# Ranking nanobody variants against a Sulfuricurvum plasmid stabilization protein

The target was a plasmid stabilization protein from Sulfuricurvum.

Target sequence: MPHNIVYLEHAYTDLEIILDHIAEDSPSRAVEYLEFLKNGISKLSDFPHLGVMCKRKHIRRECRVLIIENYLVFYKIDEIVPTVIIGRVLHRSINYKTKKLF

Starting nanobody, numbered sequentially along the chain: EVQLVESGGRLVRTGGSLRLSCAASGDTSSIQLIGWFRQAPGKEREVVAEIIWIDGDTWHADFVKGRFTISRDNAKNTVYLQMNSLKPEDTAVYYCAAAARTPSGHFDPHWGQGTQVTVSS

In silico complex, binder last:
Amino acid sequence: MPHNIVYLEHAYTDLEIILDHIAEDSPSRAVEYLEFLKNGISKLSDFPHLGVMCKRKHIRRECRVLIIENYLVFYKIDEIVPTVIIGRVLHRSINYKTKKLF
Amino acid sequence: EVQLVESGGRLVRTGGSLRLSCAASGDTSSIQLIGWFRQAPGKEREVVAEIIWIDGDTWHADFVKGRFTISRDNAKNTVYLQMNSLKPEDTAVYYCAAAARTPSGHFDPHWGQGTQVTVSS
Repeated sequence: MPHNIVYLEHAYTDLEIILDHIAEDSPSRAVEYLEFLKNGISKLSDFPHLGVMCKRKHIRRECRVLIIENYLVFYKIDEIVPTVIIGRVLHRSINYKTKKLF
Repeated sequence: EVQLVESGGRLVRTGGSLRLSCAASGDTSSIQLIGWFRQAPGKEREVVAEIIWIDGDTWHADFVKGRFTISRDNAKNTVYLQMNSLKPEDTAVYYCAAAARTPSGHFDPHWGQGTQVTVSS
């Protein structure tokens, strides 16, 4: 059974902010880039352990980070109900160590 | 251009052991992770075990923990699944798959053709 991918509310908000920022210059590029990000995240359905563990990024939380270009996708895995839970999608320049991730 | 070939699937008795092999060829330097998956008739494909290429970390699904072990031989670009204490419920087609990094920073999946494992009571 492939893992289901669930985006938490904060992750939806993160994606909306990204979309809106790019759309100021080019609405068509914003849609294309959002699809690009979602497609990369979709690979976690078969490969849930593809991201590095958060501890390797010196983040003291039980999570994983998938890197897609300049974006960090913070997620965790529920193995009982096979699910990848997307908590945040943040530009790598953001000080994510001080932010709530889930 | 990553190619994967599974081998080793066969009929075994309950309680038996079997080792599956997944030989990787082509652009193997792009491989980030290799996993073993299985699909039984009438069921969805499920991940059995994964090995992260760069650091060798492994993960095993709870339903095989203590019985199955994923490992690799870097000299041969080969990943193994050692399966012990086999049960009829382990009967399935077993696939290996790789997630390979693209130049754009995405990951492309590459799947083998599968090898049948049958566990008789």

All structures and outcomes described here are computed predictions that have not been checked by measurement.

## Trial 1: A97Y

Ala97, in the binder's CDR3, rested against the target's Phe47. Introducing A97Y into the binder sharply decreased its predicted affinity. No reliable bound arrangement emerged, so the tyrosine's contacts could not be read. A large aromatic ring probably needed more room than the alanine's methyl group had occupied. The starting design remained the incumbent, the best design so far.

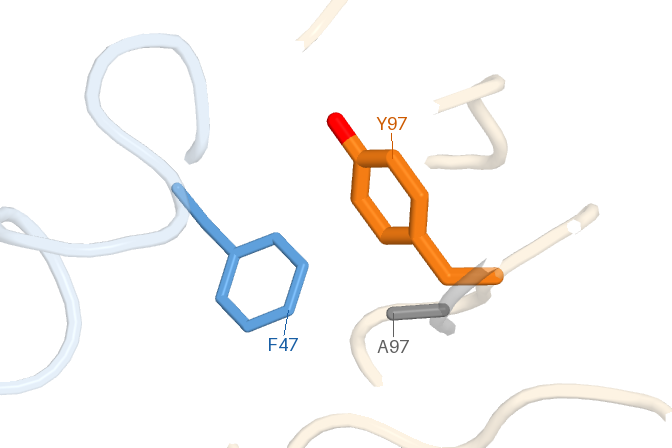
A97Y beside the target's Phe47, with the old side chain in gray, the new one in orange and target residues in blue. In every panel, a dashed line is a polar contact in that particular model; the text follows the consensus of the predictions, so the two can differ.

## Trial 2: H106F

His106 in CDR3 lay against the target's helical residues Phe36 and Asn39, hydrogen bonding to Asn39 and to the backbone of Phe36. Taken alone, the H106F variant was predicted to bind less tightly than the incumbent. Phenylalanine touched both residues but made neither hydrogen bond, which suggested that polar atoms were useful here and that a ring alone was not enough.

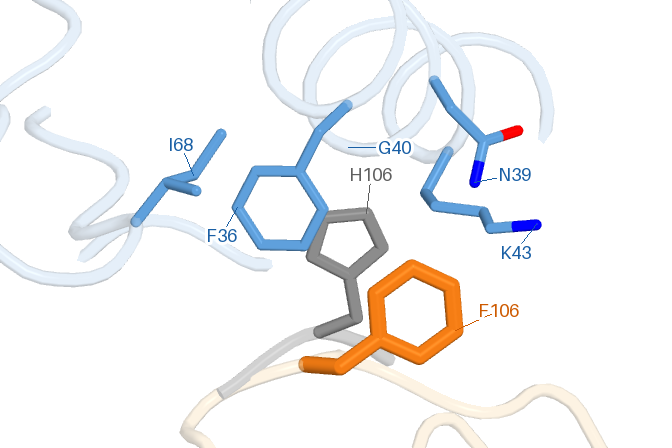
H106F with the target's Phe36, Asn39, Gly40, Lys43 and Ile68.

## Trial 3: E50R

Glu50 in CDR2 hydrogen bonded to both the backbone and the side chain of His49, in a target loop. With E50R, modelled binding suffered badly, and the binder could not be placed with confidence. Arginine is longer, reverses the charge and donates hydrogen bonds where glutamate accepts them, so it was probably a poor partner for His49.

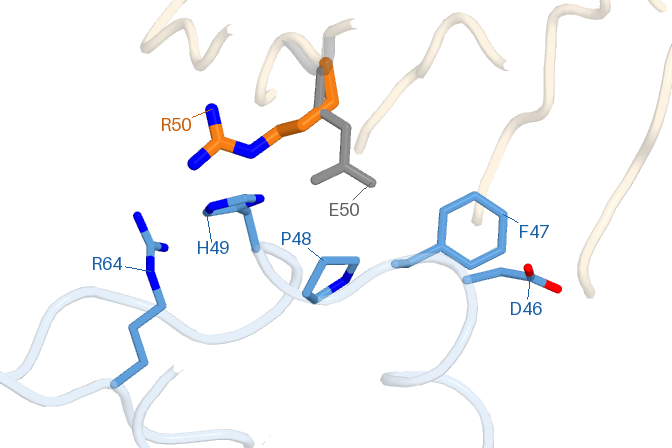
E50R, laid onto the earlier design's pose, near the target's Asp46, Phe47, His49 and Arg64.

## Trial 4: A97V

This mutation gave the binder's Ala97, next to the target's Phe47, two extra methyl groups. After A97V, the binder was expected to hold the target far more loosely than the incumbent did. There was no dependable complex to inspect. Valine is nonpolar like alanine, so its size or branching was the likelier problem.

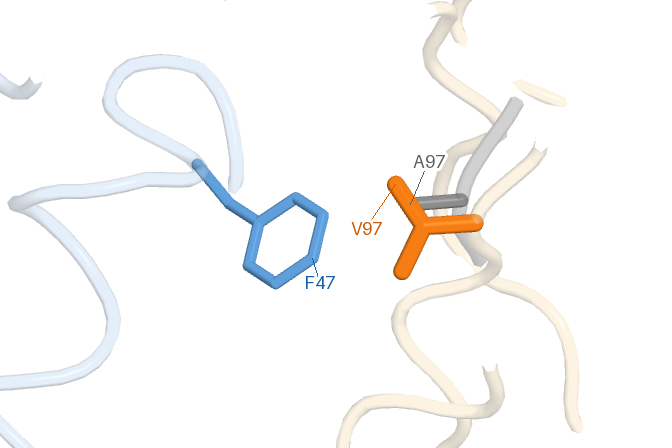
A97V next to the target's Phe47.

## Trial 5: P109V

Pro109, late in CDR3, also leaned on the target's Phe47. Introducing P109V left the computed affinity essentially unchanged, and the incumbent stood.

Valine touched the target's Lys43 as well as Phe47, and the binder's Arg101 gained a hydrogen bond to the target backbone at Ile67. Meanwhile, the binder's His106 lost its bond to the Phe36 backbone and its packing against Asn39. These gains and losses may have cancelled.

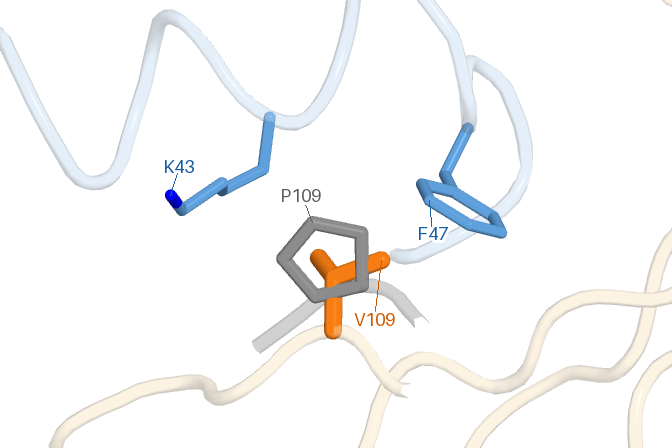
P109V with the target's Lys43 and Phe47.

## Trial 6: E50I

Isoleucine replaced Glu50, the CDR2 residue hydrogen bonded to the target's His49. Taken alone, the E50I variant was predicted to bind much less tightly than the incumbent. It yielded no trustworthy bound structure. Since a neutral side chain had now fared poorly alongside a positive one, losing the carboxylate and its hydrogen bonds was the simplest explanation for both.

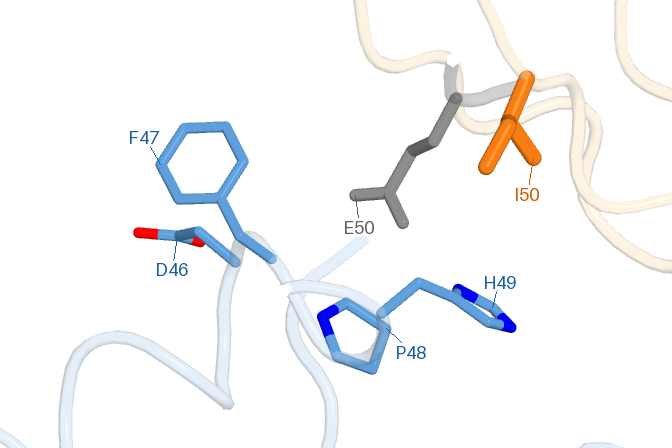
E50I near the target's Asp46, Phe47, Pro48 and His49.

## Trial 7: S104T

Ser104 in CDR3 only grazed the target's Phe36 and Glu69. As for S104T, predicted binding was about the same, and the mutation was not kept. Threonine settled against Phe36, while the binder's Ala99 picked up contact with the target's Leu50. The added packing was apparently too modest to matter.

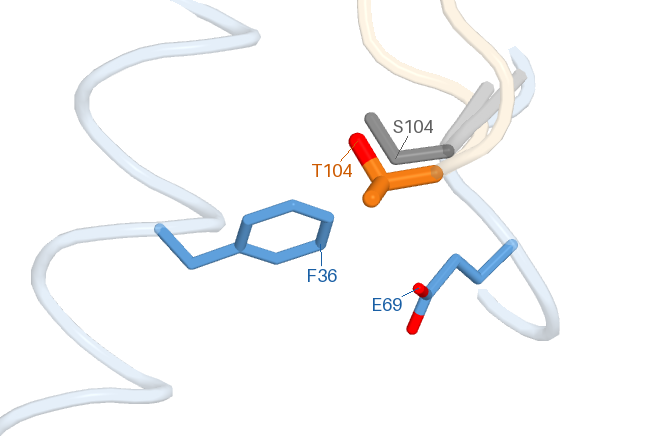
S104T with the target's Phe36 and Glu69.

## Trial 8: D57A

Asp57 in CDR2 formed a salt bridge with the target's Arg56. After D57A, the modelled binder held on about as tightly as the incumbent, which stayed in place. Alanine made no lasting contact with the target. The bridge may have been dispensable because the binder's Asp55 also paired with Arg56.

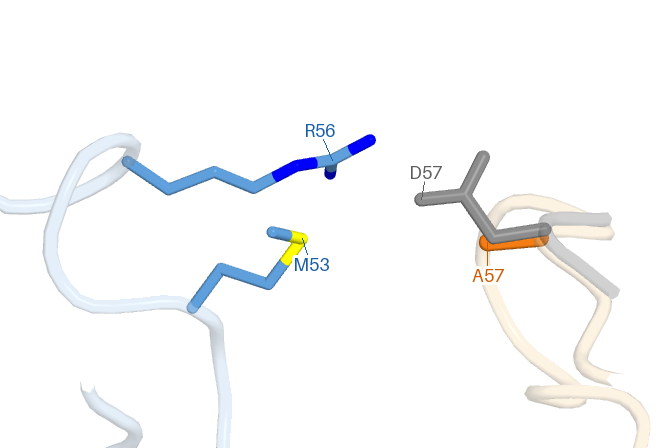
D57A near the target's Met53 and Arg56.

## Trial 9: P109A

The binder's Pro109, against the target's Phe47, was next changed to alanine. Introducing P109A increased the predicted affinity, and this variant became the incumbent.

Alanine kept the Phe47 contact. At the target's Leu50, the binder's Ala99 came into contact while its Gln32 drew away. A small residue free of proline's ring may have let CDR3 settle more favorably, in a way that the bulkier valine had not.

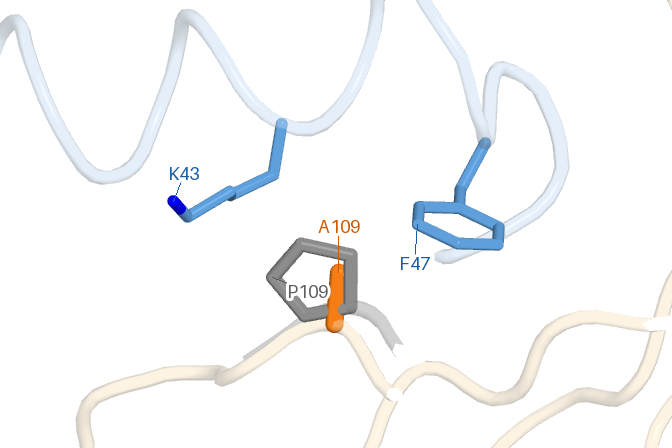
P109A with the target's Lys43 and Phe47.

## Trial 10: A97M

In the incumbent, now carrying P109A, Ala97 still sat against the target's Phe47. Taken alone, the A97M variant was expected to bind far less tightly than that design. No convincing complex was found. Methionine is flexible and unbranched, so its result pointed to sheer volume as the difficulty at this position.

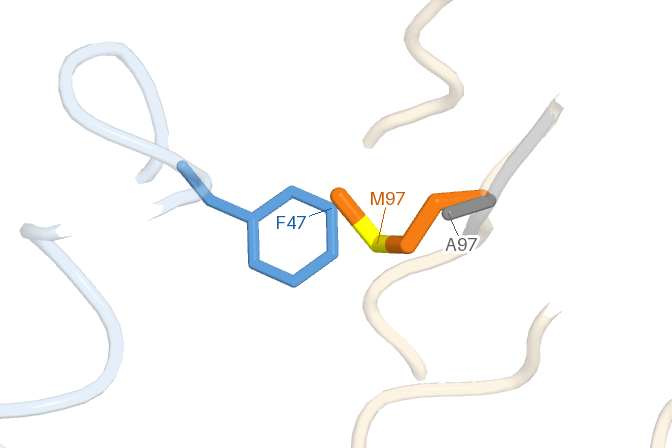
A97M, laid onto the earlier design's pose, beside the target's Phe47.

## Trial 11: S104E

The binder's Ser104 now brushed only the target's Glu69. With S104E, computed binding was largely unaffected, and serine stayed. Glutamate made only glancing contact with the target's Phe36 and Glu69. The binder's Asp55 and His106 lost their packing against Arg56 and Asn39, respectively. Tolerance of a new negative charge near Glu69 suggested that this side chain could turn toward solvent.

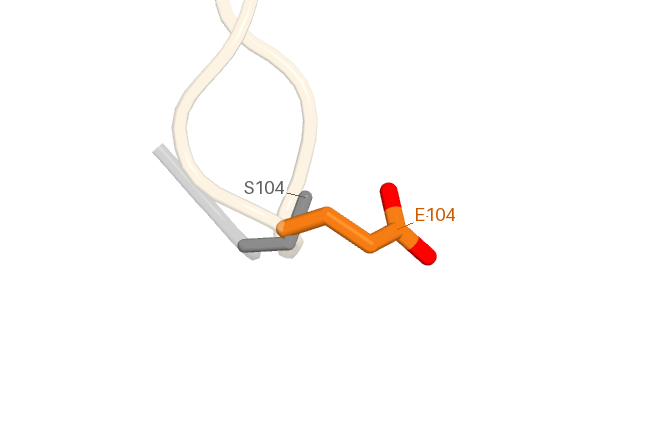
S104E, with no target residue close enough to be drawn.

## Trial 12: A97I

Isoleucine took the place of Ala97, the CDR3 neighbor of the target's Phe47. After A97I, the binder was predicted to grip the target much more loosely than the incumbent did. Again, its placement was too uncertain to show contacts. Aromatic, branched and flexible replacements had all behaved alike, consistent with a space that fitted little more than a methyl group.

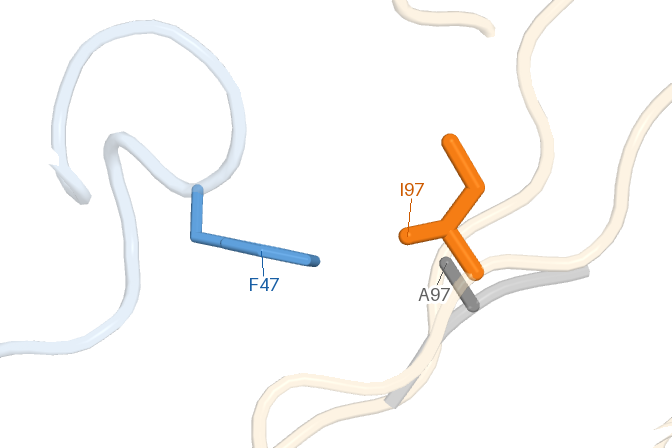
A97I beside the target's Phe47.

## Trial 13: W59R

Trp59 in CDR2 lay against the target's His49 and Glu79 and, in this incumbent, hydrogen bonded to Glu79. Introducing W59R greatly decreased the modelled affinity and left no credible bound arrangement. Arginine could in principle have paired with Glu79, but it probably could not replace the broad, rigid surface of the indole ring.

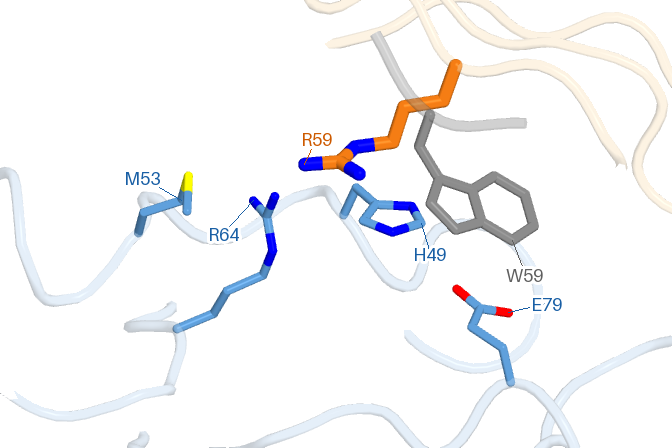
W59R with the target's His49, Met53, Arg64 and Glu79.

## Trial 14: D57G

Glycine removed the whole side chain of the binder's Asp57, a salt bridge partner of the target's Arg56. Taken alone, the D57G variant was expected to bind about as tightly as the incumbent, and it was not carried forward. Like alanine, glycine had no steady hold on the target, strengthening the inference that this bridge contributed little.

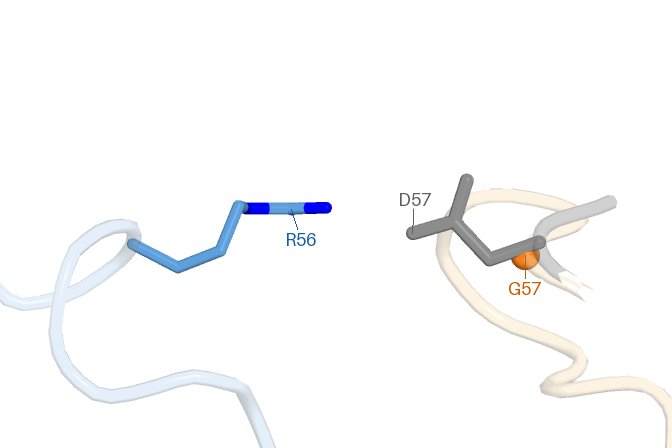
D57G near the target's Arg56.

## Trial 15: G105S

Gly105 in CDR3 made only faint contact with the target's Ile67. In the case of G105S, predicted binding hardly moved, so the incumbent stood. Serine rested against the target's Glu69, while the binder's Asp55 stopped packing against Arg56. There seemed to be room for a side chain here, but little reward for this one.

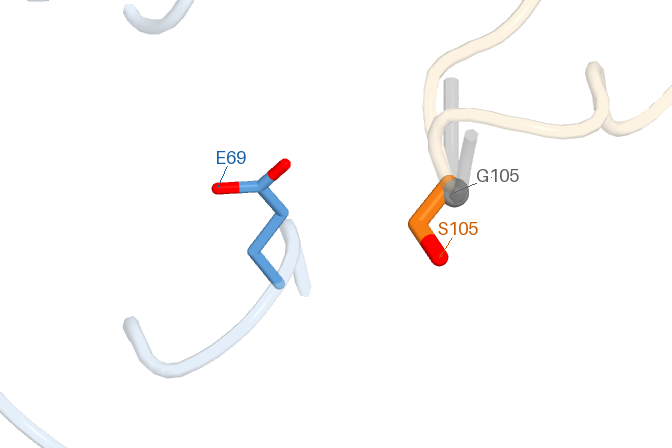
G105S beside the target's Glu69.

## Trial 16: G105F

The same Gly105, just within reach of the target's Ile67, was changed to phenylalanine. After G105F, the binder's computed hold was about as tight as the incumbent's, and glycine was retained. Phe105 lay against the target's Glu69, and their backbones formed a hydrogen bond. The contacts did not explain why these additions brought no gain.

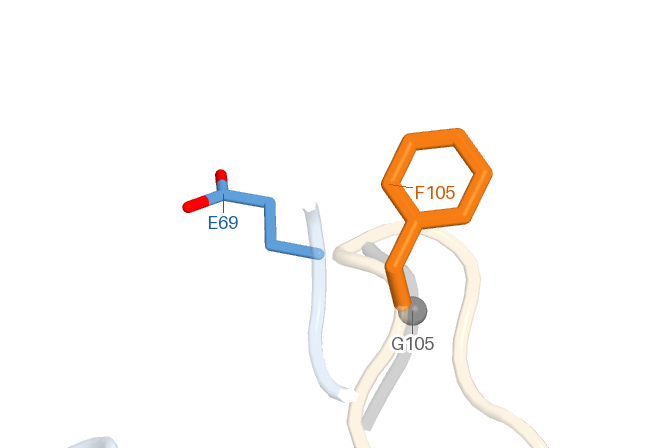
G105F beside the target's Glu69.

## Trial 17: I52H

Ile52 in CDR2 pressed against the target's His49. Introducing I52H left the predicted affinity roughly unchanged, and the mutation was set aside.

Histidine touched the target's Val52 instead, and the binder's Gln32 gained packing against the target's Leu50 and a hydrogen bond to its backbone. However, the binder's Glu50 lost its contact with Phe47 and its bond to the His49 backbone. This looked like an even trade along one target loop.

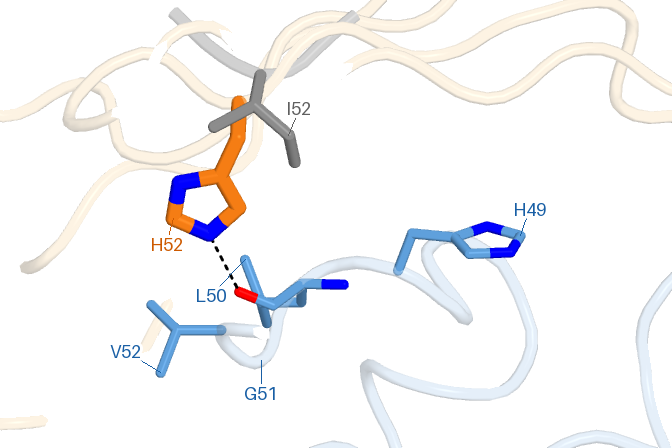
I52H with the target's His49, Leu50, Gly51 and Val52.

## Trial 18: L33I

Leu33 in CDR1 nestled against the target's Phe47, His49 and Leu50. Taken alone, the L33I variant was predicted to bind more tightly than the incumbent. It became the new incumbent, carrying both L33I and P109A.

Isoleucine touched the same target residues, and the binder's Ala109 lost contact with Phe47, so the contacts alone did not account for the gain. Branching closer to the backbone may have given a better fit to the loop at the same side-chain size.

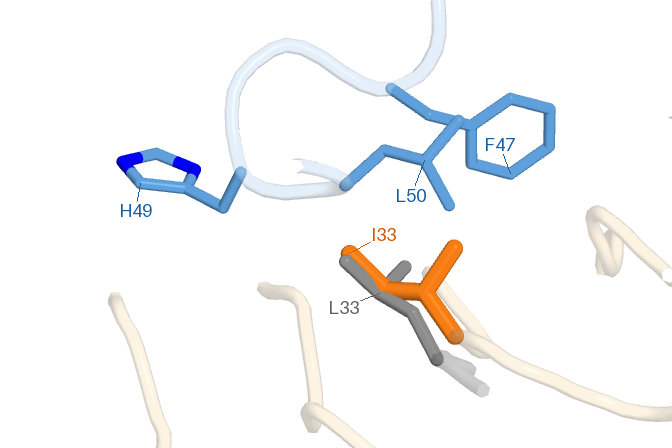
L33I with the target's Phe47, His49 and Leu50.

## Trial 19: H106N

In this incumbent, His106 of CDR3 merely rested on the target's Phe36, without the hydrogen bonds it had made in the starting design. With H106N, modelled binding improved greatly, and the mutation was kept.

Asparagine hydrogen bonded to the Phe36 backbone and packed against the target's Phe36 and Ile68. Nearby binder residues also engaged the target: Ser104 met Phe36, Gly105 formed a backbone-to-backbone hydrogen bond with Glu69, and Ala109 reached Lys43. A smaller polar side chain probably let this stretch of CDR3 sit closer while supplying a bond that phenylalanine could not.

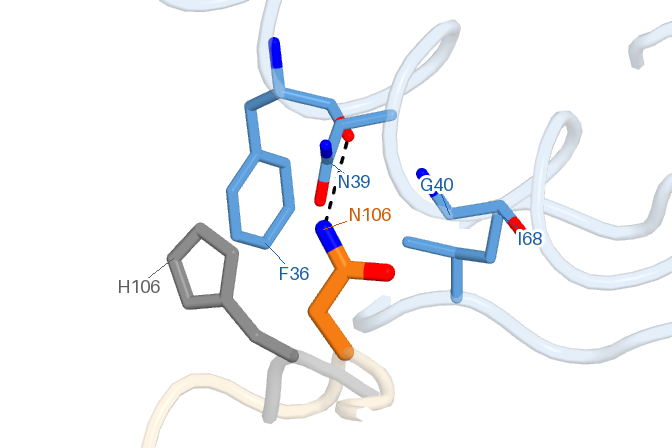
H106N with the target's Phe36, Asn39, Gly40 and Ile68.

## The final design: L33I, H106N and P109A

The best design overall combined these three mutations. It ranked far above the starting nanobody, and its interface was predicted with confidence.

Final sequence: EVQLVESGGRLVRTGGSLRLSCAASGDTSSIQIIGWFRQAPGKEREVVAEIIWIDGDTWHADFVKGRFTISRDNAKNTVYLQMNSLKPEDTAVYYCAAAARTPSGNFDAHWGQGTQVTVSS

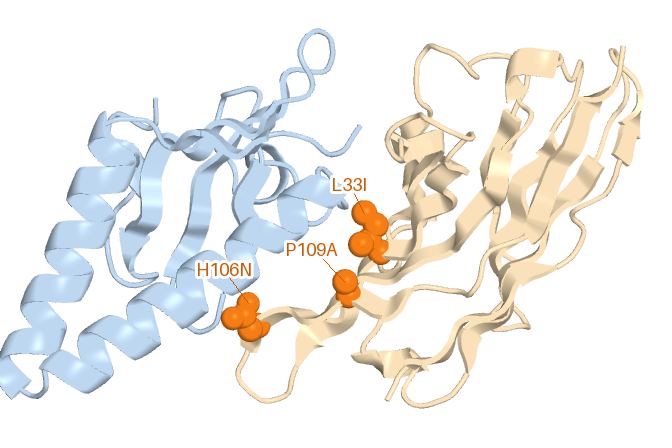
The whole final complex, with the target in pale blue, the binder in pale orange and the side chains changed by L33I, H106N and P109A as orange spheres.

## What this target wants from a binder

The predictions favored a close fit around the target loop bearing Phe47, His49 and Leu50. On the binder, that meant a tiny alanine at 97, a hydrogen-bond-accepting glutamate at 50, a broad tryptophan ring at 59, and isoleucine in preference to leucine at 33. Facing the target's Phe36 and Ile68, they favored a compact polar residue at binder position 106, with asparagine ahead of histidine and phenylalanine behind it. At 109, alanine improved on proline, whereas valine did not.

The binder's Arg45 and Asp55 formed salt bridges with the target's Asp46 and Arg56, respectively, and its Phe37, Phe107 and Trp111 added aromatic packing. These positions were never varied, so their importance remained untested.

The changes to avoid, according to the predictions, were enlarging Ala97, removing the carboxylate of Glu50, trading Trp59 for arginine and placing a nonpolar ring at 106. The substitutions tried at binder positions 52, 57, 104 and 105 made little difference, even when they added a hydrogen bond or removed a salt bridge. Every predicted gain came from a side chain no larger than the one it replaced, suggesting that this surface rewarded fit more than added bulk.